Mutating a minibinder against a YceI-like protein

The target is a lipid/polyisoprenoid-binding YceI-like domain-containing protein from Roseivirga.

Target sequence: MLTRISTILILVCLTSFGYAQSDKTEVTFFIKNAGLTVDGTFDEITVTQKFSIENLETSRFEVSIPTKSINTGNKARDKHLRKAKYFDVENHPNLTFKSTSIKKTAEGYSMLGDLKIKGTKREVQIDFTIDQSNPTWFFVGGLELDRRDYKVGKNHLILGDNVRIEIKLPYTSN

Starting binder sequence: EDDRFSDEFVRRQLRRYRENFPREARRFGGRSEREQERLFKRDLRDIYDSEEEFLEFFNQKLRER

This is the structural model for those sequences.
Amino acid sequence: MLTRISTILILVCLTSFGYAQSDKTEVTFFIKNAGLTVDGTFDEITVTQKFSIENLETSRFEVSIPTKSINTGNKARDKHLRKAKYFDVENHPNLTFKSTSIKKTAEGYSMLGDLKIKGTKREVQIDFTIDQSNPTWFFVGGLELDRRDYKVGKNHLILGDNVRIEIKLPYTSN
Amino acid sequence: EDDRFSDEFVRRQLRRYRENFPREARRFGGRSEREQERLFKRDLRDIYDSEEEFLEFFNQKLRER
């Protein structure tokens, strides 16, 4: 019950696209900072998807995000996050994800893929469902990761290590 | 740079942090007061550009609770 209320509130906070963004794609991250939850998104997200429920073995997702487009609703924090200690946008302009396998599960789907941030590439698992409650269907999923695995910030005591990520992506039929 | 966060500011904000977020502040536990202040100061310097930036964030977020 409480988890659903929190999810709905978070989804309402997703905003803002630039000229080159994919419409209605939403990636939201959440991290603790000094005990308080900071949420943010990226204003620019490019997604290439090829998905078929009938042919998961040929289905794939590719994502590219210019990390300079980070948006936490605070300009001073966003400027800070672009610096070398965090996303280092000057040397690592894009965060990328490329799926490697997708399988059906009891609750929906589970995807493995390579996530690259700041030159560090790691395999991650993203669990998702397809929300068919509207004329436009959406992939809805998420993951958790440790930011330090990608050298985003250092080992701090007041900044959370774990980042929760929620994803909403328009379904494109093949 | 190193002078961006005074020891008095650090001590005061660490006290506020413990009072408002006792569960999270347990990550500092098991250390002397001086060591906790040193680590808190290090984190402030690494995460924020100034005392004012931290105060704006911390005070604003406390009001939103």

All structures and binding effects here are computed predictions, not experimental measurements.

The predicted effect of F21N, R27Y and D43K on binding is strongly negative. No reliable complex emerges. In the starting binder, the first parent, Phe21 rests on target Gly35 and Leu36, Arg27 pairs with target Asp161, and Asp43 hydrogen-bonds to target His156 and the backbone of Leu157 and Ile158. Lysine cannot accept those backbone bonds, though any of the mutations could be responsible.

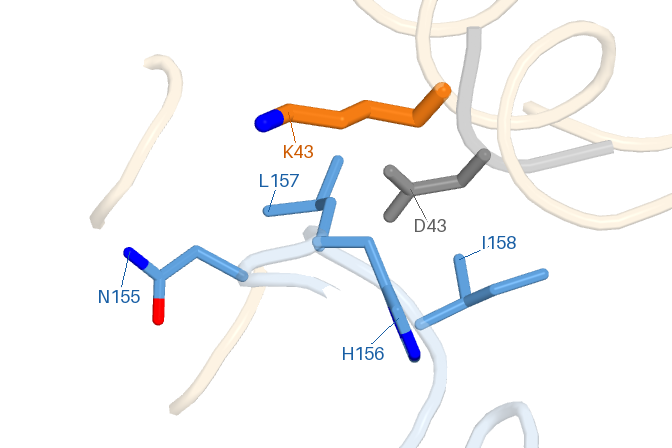
D43K beside target Asn155 to Ile158, with the old side chain gray, the new one orange and target residues blue. Dashes in these pictures mark polar contacts in a single prediction; a bond that most other predictions lack is treated as absent in the text.

The E53M, F58L, K61E variant brings no predicted gain or loss. In the binder's fourth helix, Met53 reaches target Arg77 as well as Ala76, but Leu58 only grazes target Leu36 and Glu61 loses a hydrogen bond to the target's Thr37 backbone. These small changes may cancel, and the parent stays.

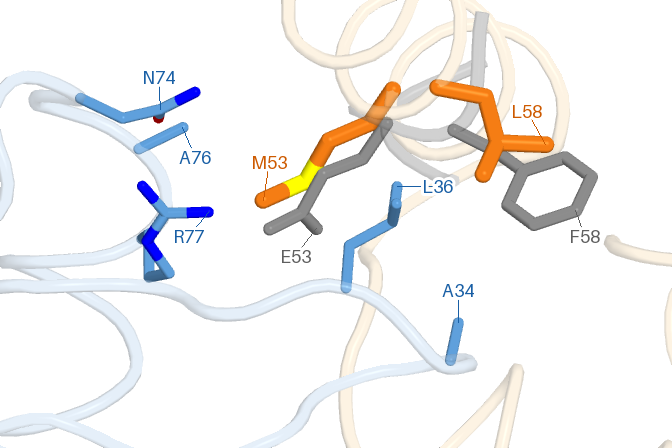
E53M and F58L with target Ala34, Leu36, Ala76 and Arg77.

The R12E, E24D, F57Y variant's predicted affinity increases, making it the new parent. Binder position 12 has no lasting contact either way. Asp24, in the second helix, trades packing on target Gly35 for a salt bridge with Lys32, while Tyr57 adds a hydroxyl and hydrogen-bonds to the target backbone at Asn33 and Leu36. Either could help, but neither is tested alone.

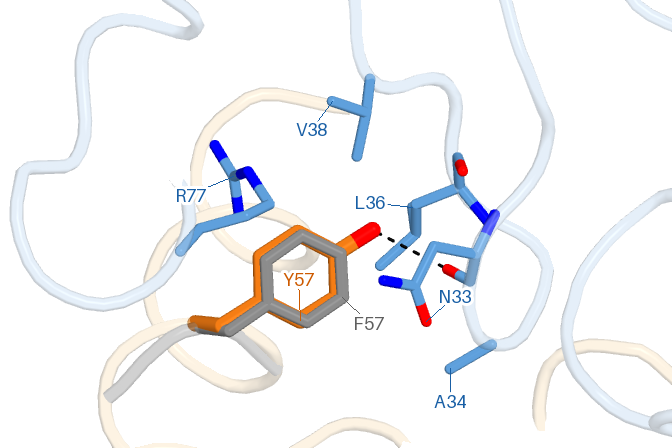
F57Y with target Asn33, Leu36, Val38 and Arg77.

With R27L, predicted binding goes down. The parent's Arg27 hydrogen-bonds to the target backbone at His156, Leu157 and Leu159 and forms a salt bridge with Asp161. Leucine can do neither and merely brushes Leu157, suggesting that this loop needs arginine's charged, hydrogen-bonding tip.

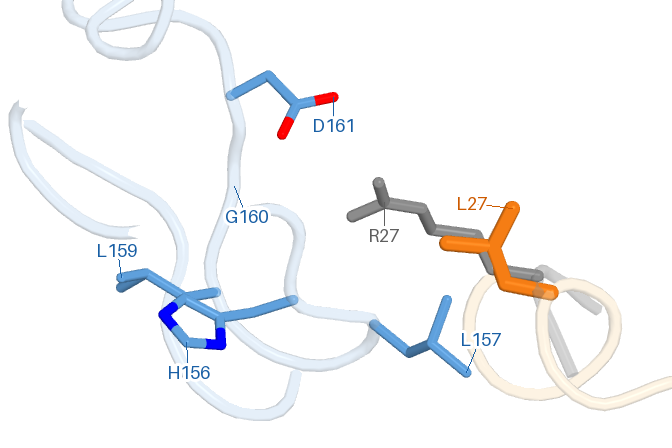
R27L with target His156, Leu157, Leu159 and Asp161.

Against the parent, Y17I, D49Q and R65Y are predicted to leave a much poorer binder, with no dependable placement on the target. They remove the binder's Tyr17 ring from target Ala34 and Ile158, the charge pairing Asp49 with target Lys83, and the terminal arginine lying on target Leu36. Their separate costs are unknown.

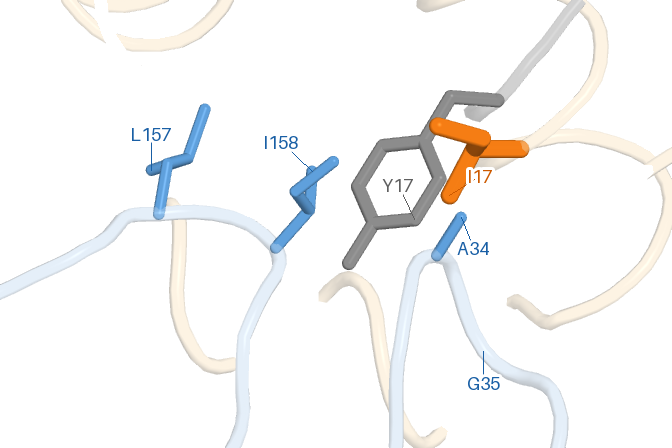
Y17I with target Ala34, Gly35, Leu157 and Ile158.

As a result of F21V, D24E and Y57F, predicted affinity is neither gained nor lost, so the parent is retained. Binder Val21 makes only glancing contact, and the two reversions give up the salt bridge to target Lys32 and the tyrosine's hydrogen bonds. Binder Leu44 newly meets target Ile158, but the contacts do not readily explain such tolerance.

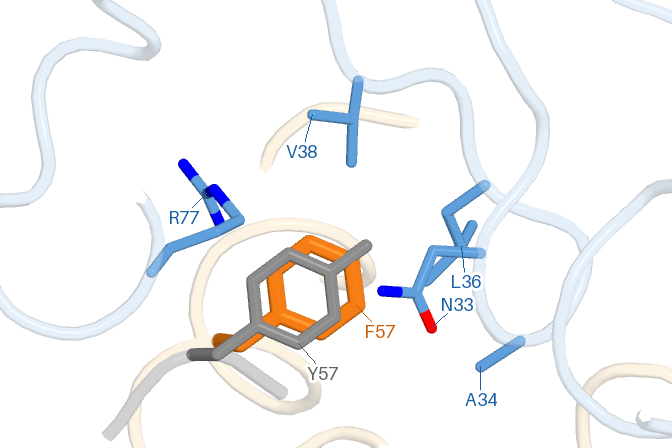
Y57F with target Asn33, Leu36, Val38 and Arg77.

The computed effect of Y17T, F54V and F58Q is sharply negative, leaving the complex uncertain. All three remove binder rings near target Ala34, and Phe58 also covers target Leu36 in the parent. Smaller or polar side chains probably leave this nonpolar patch poorly covered.

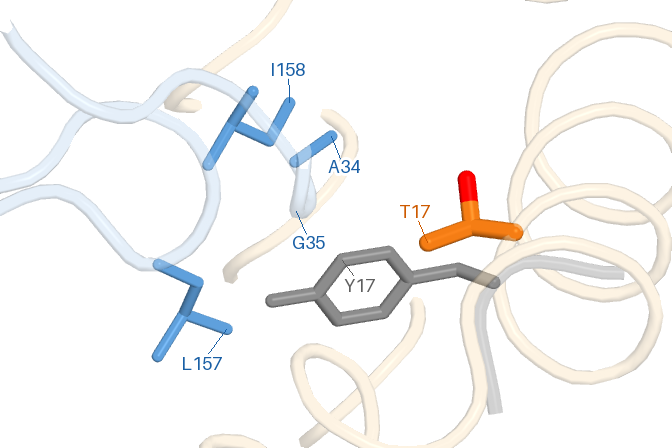
Y17T with target Ala34, Gly35, Leu157 and Ile158.

The R42Q, I47S, R65M variant is one to drop: it is predicted to bind far worse and finds no convincing pose. In the parent's third helix, Arg42 hydrogen-bonds to the target's Asn155 backbone and Ile47 sits against target His156 and Ile158. Serine is probably too small and polar to stand in, although the other mutations may contribute.

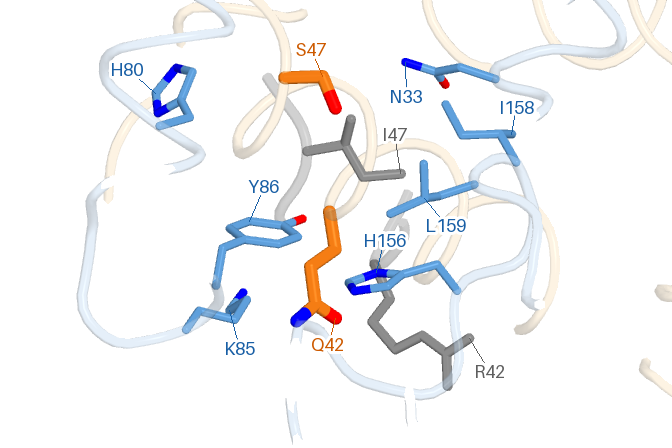
I47S and R42Q with target His80, Tyr86, His156 and Ile158.

The D24T, L39S, K61F variant's predicted affinity decreases steeply, and its position on the target is unresolved. It removes the binder's charge facing target Lys32, the leucine against target Leu157 and the lysine that bonds to the target's Thr37 backbone. These losses cannot be separated.

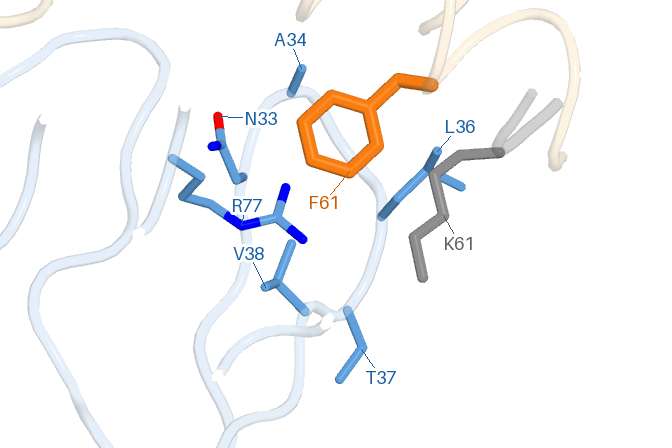
K61F with target Leu36, Thr37, Val38 and Arg77.

With D24M alone, predicted binding goes far down. Binder Met24 lies against target Lys32 and Gly35 but cannot form a salt bridge. Since glutamate was tolerated in an earlier variant without that bridge, the preference may be for an acidic side chain here rather than for one particular contact.

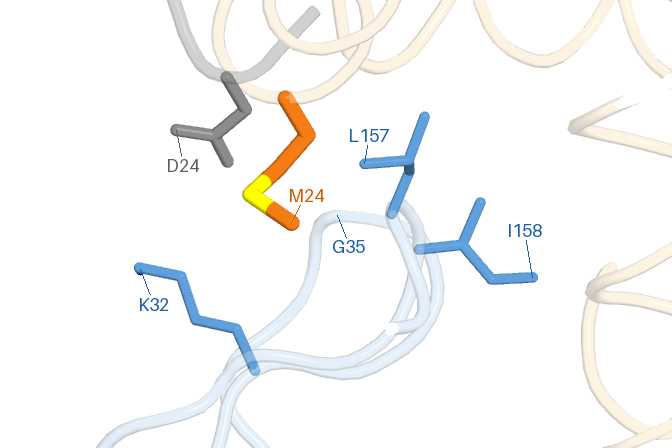
D24M with target Lys32 and Gly35.

Against the parent, D24F, D46E and Y57F are expected to leave a far weaker binder, with no trustworthy complex. The binder again loses its acid at position 24, which may be enough. Glu46 keeps the charge that pairs with target Lys85, but its extra length might fit poorly beside target His156.

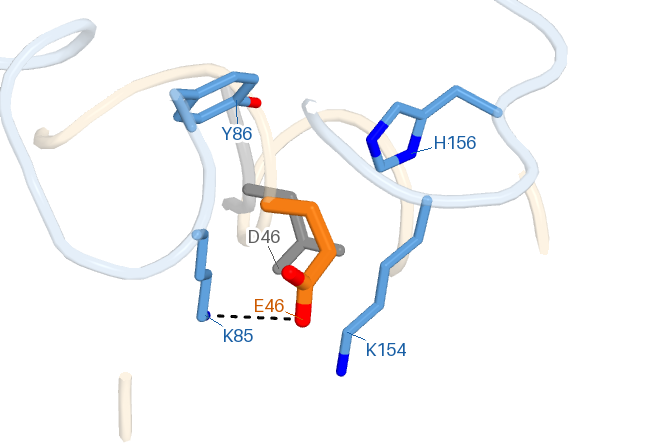
D46E with target Lys85, Tyr86, Lys154 and His156.

As a result of F21M, L39K and K61E, much predicted affinity is lost, along with any well-defined pose. Earlier neutral variants included K61E or a change at binder position 21. Suspicion therefore leans toward Lys39, which puts a charge where leucine met the target's nonpolar Leu157.

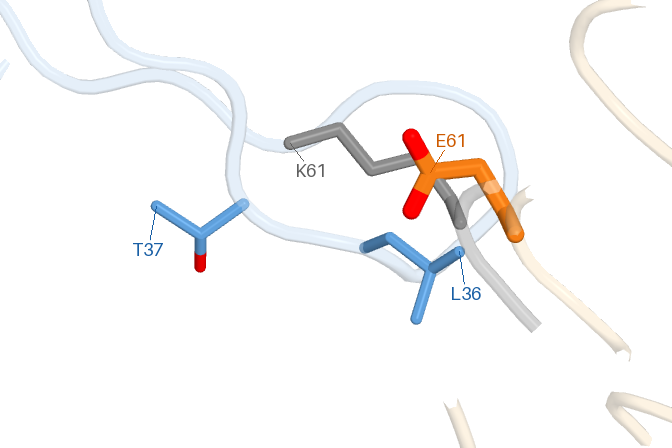
K61E with target Leu36 and Thr37.

The modelled effect of R42A, D46N and R65Y is heavily negative, and no firm binding arrangement appears. Binder Ala42 cannot hydrogen-bond to target Asn155, and Asn46 lacks the charge for target Lys85. Both losses are plausible causes, as is the tyrosine at the binder's end.

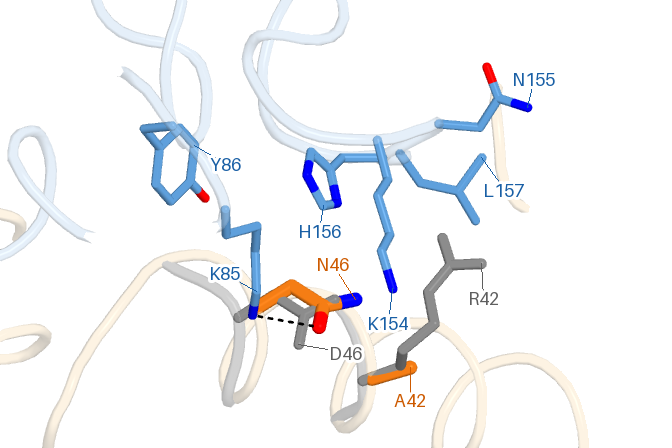
D46N and R42A with target Lys85, Tyr86, Asn155 and His156.

The R27M variant is predicted to bind far worse and is discarded. Like leucine, methionine at this binder position scarcely reaches target Leu157 and offers nothing to Asp161 or the loop backbone. A long, flexible chain apparently cannot replace arginine's polar tip.

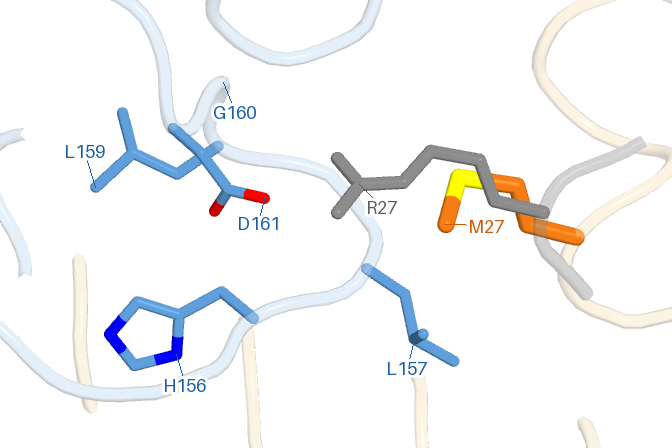
R27M with target His156, Leu157, Leu159 and Asp161.

The L39Q, Y48F, K61R variant's computed affinity decreases greatly. Binder Gln39 still touches target Leu157, but Phe48 lacks the hydroxyl that bonded to target Asn33, and Arg61 loses the bond to the target's Thr37 backbone. Binder Arg42 and Tyr57 also lose backbone bonds, so even conservative-looking changes may disturb a wider network.

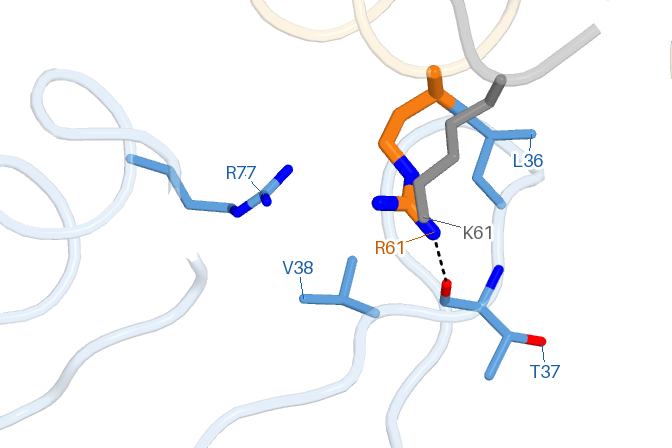
K61R with target Leu36, Thr37, Val38 and Arg77.

With R31P, predicted binding falls sharply. Arg31, in a binder loop, only skims target Leu157, and proline makes no persistent contact. Elsewhere some packing is gained, but binder Tyr17 leaves target Ile158 and binder Asp49 loses target Lys83. Proline's rigid backbone may shift the neighboring helices.

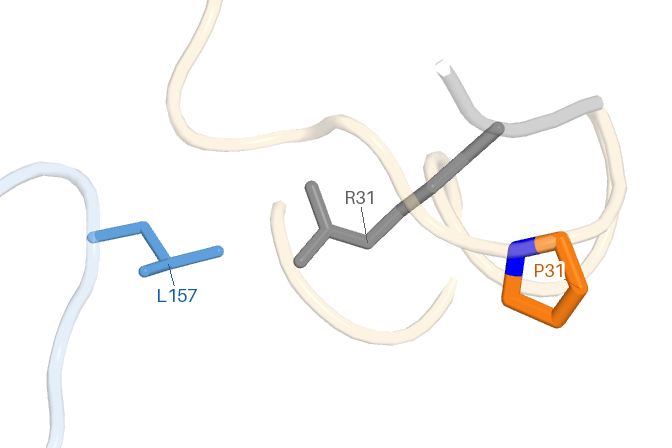
R31P with target Leu157.

Against the parent, R16F is predicted to leave a better binder, and it is carried forward. Neither side chain at this first-helix position holds a contact with the target. Binder Ile47 gains a backbone hydrogen bond to target Arg77 and Phe54 settles on target Ala34, while Tyr57 gains target Asn74 but loses its backbone bonds. The benefit seems indirect, perhaps through how the helices sit together.

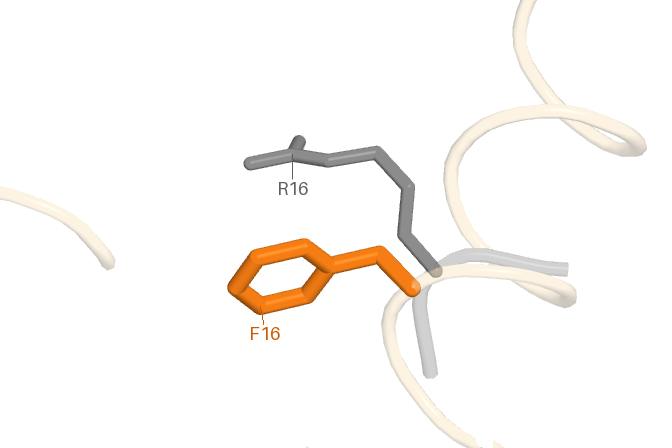
R16F, with no target residue close enough to be drawn.

As a result of E53D, L62K and R65Q, predicted affinity is gained, and this variant becomes the parent. Binder Asp53 and Lys62 have only faint contact with target Ala76 and Leu36, respectively. Gln65 stays on Leu36 and adds a hydrogen bond to the target's Thr37 backbone, which suits its amide. That bond may contribute, though no variant isolates it.

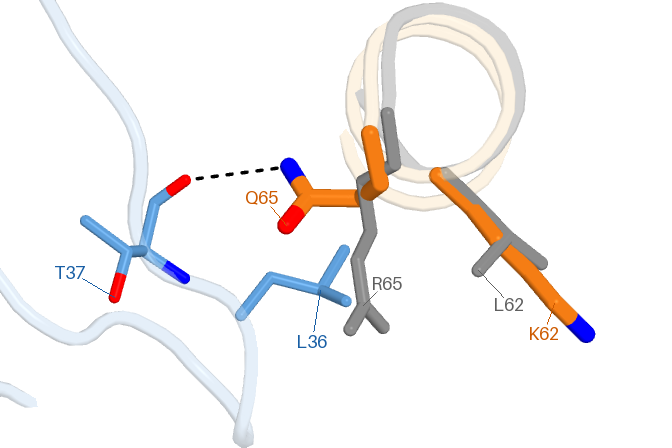
R65Q and L62K with target Leu36 and Thr37.

The predicted effect of L39V, F58L and Q60L is strongly negative. Binder Val39 keeps contact with target Leu157, but Leu58 hardly meets target Leu36, and Leu60 loses glutamine's hydrogen bonds to target Asn74 and the Gly73 backbone. F58L appeared earlier in a neutral variant, which hints at the other mutations or the combination.

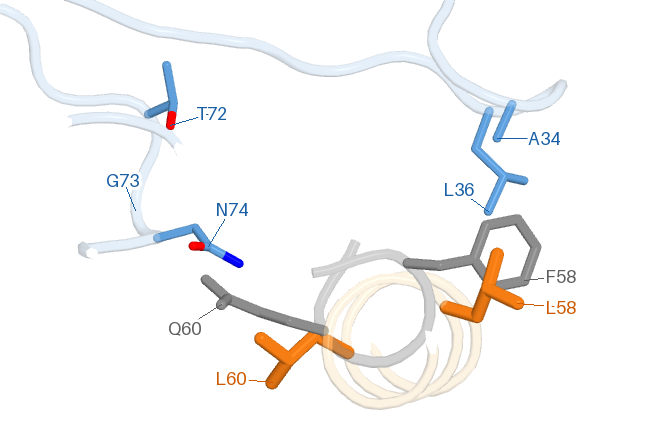
Q60L and F58L with target Ala34, Leu36, Gly73 and Asn74.

The best design carries R12E, R16F, E24D, E53D, F57Y, L62K and R65Q. It is predicted to bind far better than the starting binder, with a confidently modelled interface.

Final binder sequence: EDDRFSDEFVREQLRFYRENFPRDARRFGGRSEREQERLFKRDLRDIYDSEEDFLEYFNQKKREQ

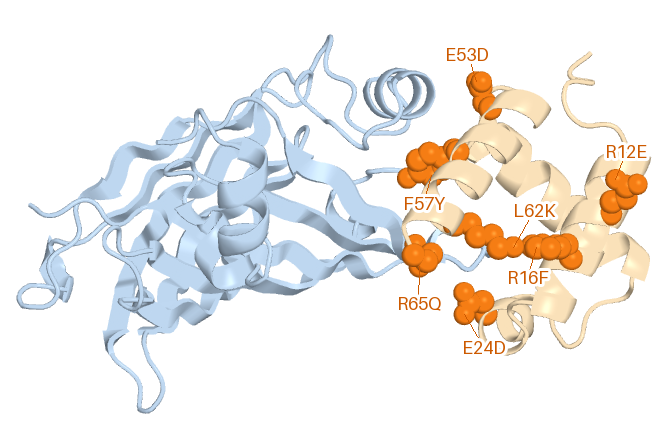
The final complex, with the target pale blue, the binder pale orange and side chains that differ from the start as orange spheres.

The predictions favor a binder that meets the target's Asn155 to Asp161 loop with both polar and nonpolar groups. Binder Arg27, Arg42 and Asp43 bond to its backbone, while Phe28, Leu39, Phe40 and Ile47 cover target Leu157 and Ile158. Around target Ala34 to Val38, the favored design places aromatic rings at binder positions 17, 21, 54, 57 and 58, although 21 and 58 show some tolerance.

At the edges, the predictions favor binder acids at 24, 46 and 49, facing target Lys32, Lys85 and Lys83, and hydrogen bonds from binder Tyr48, Gln60 and Gln65. They also favor binder Phe16, away from the interface. The clearest things to avoid, each tested alone, are nonpolar replacements for binder Arg27, methionine in place of Asp24, and proline at 31. The other preferences rest on modelled contacts and combined mutations and are less certain.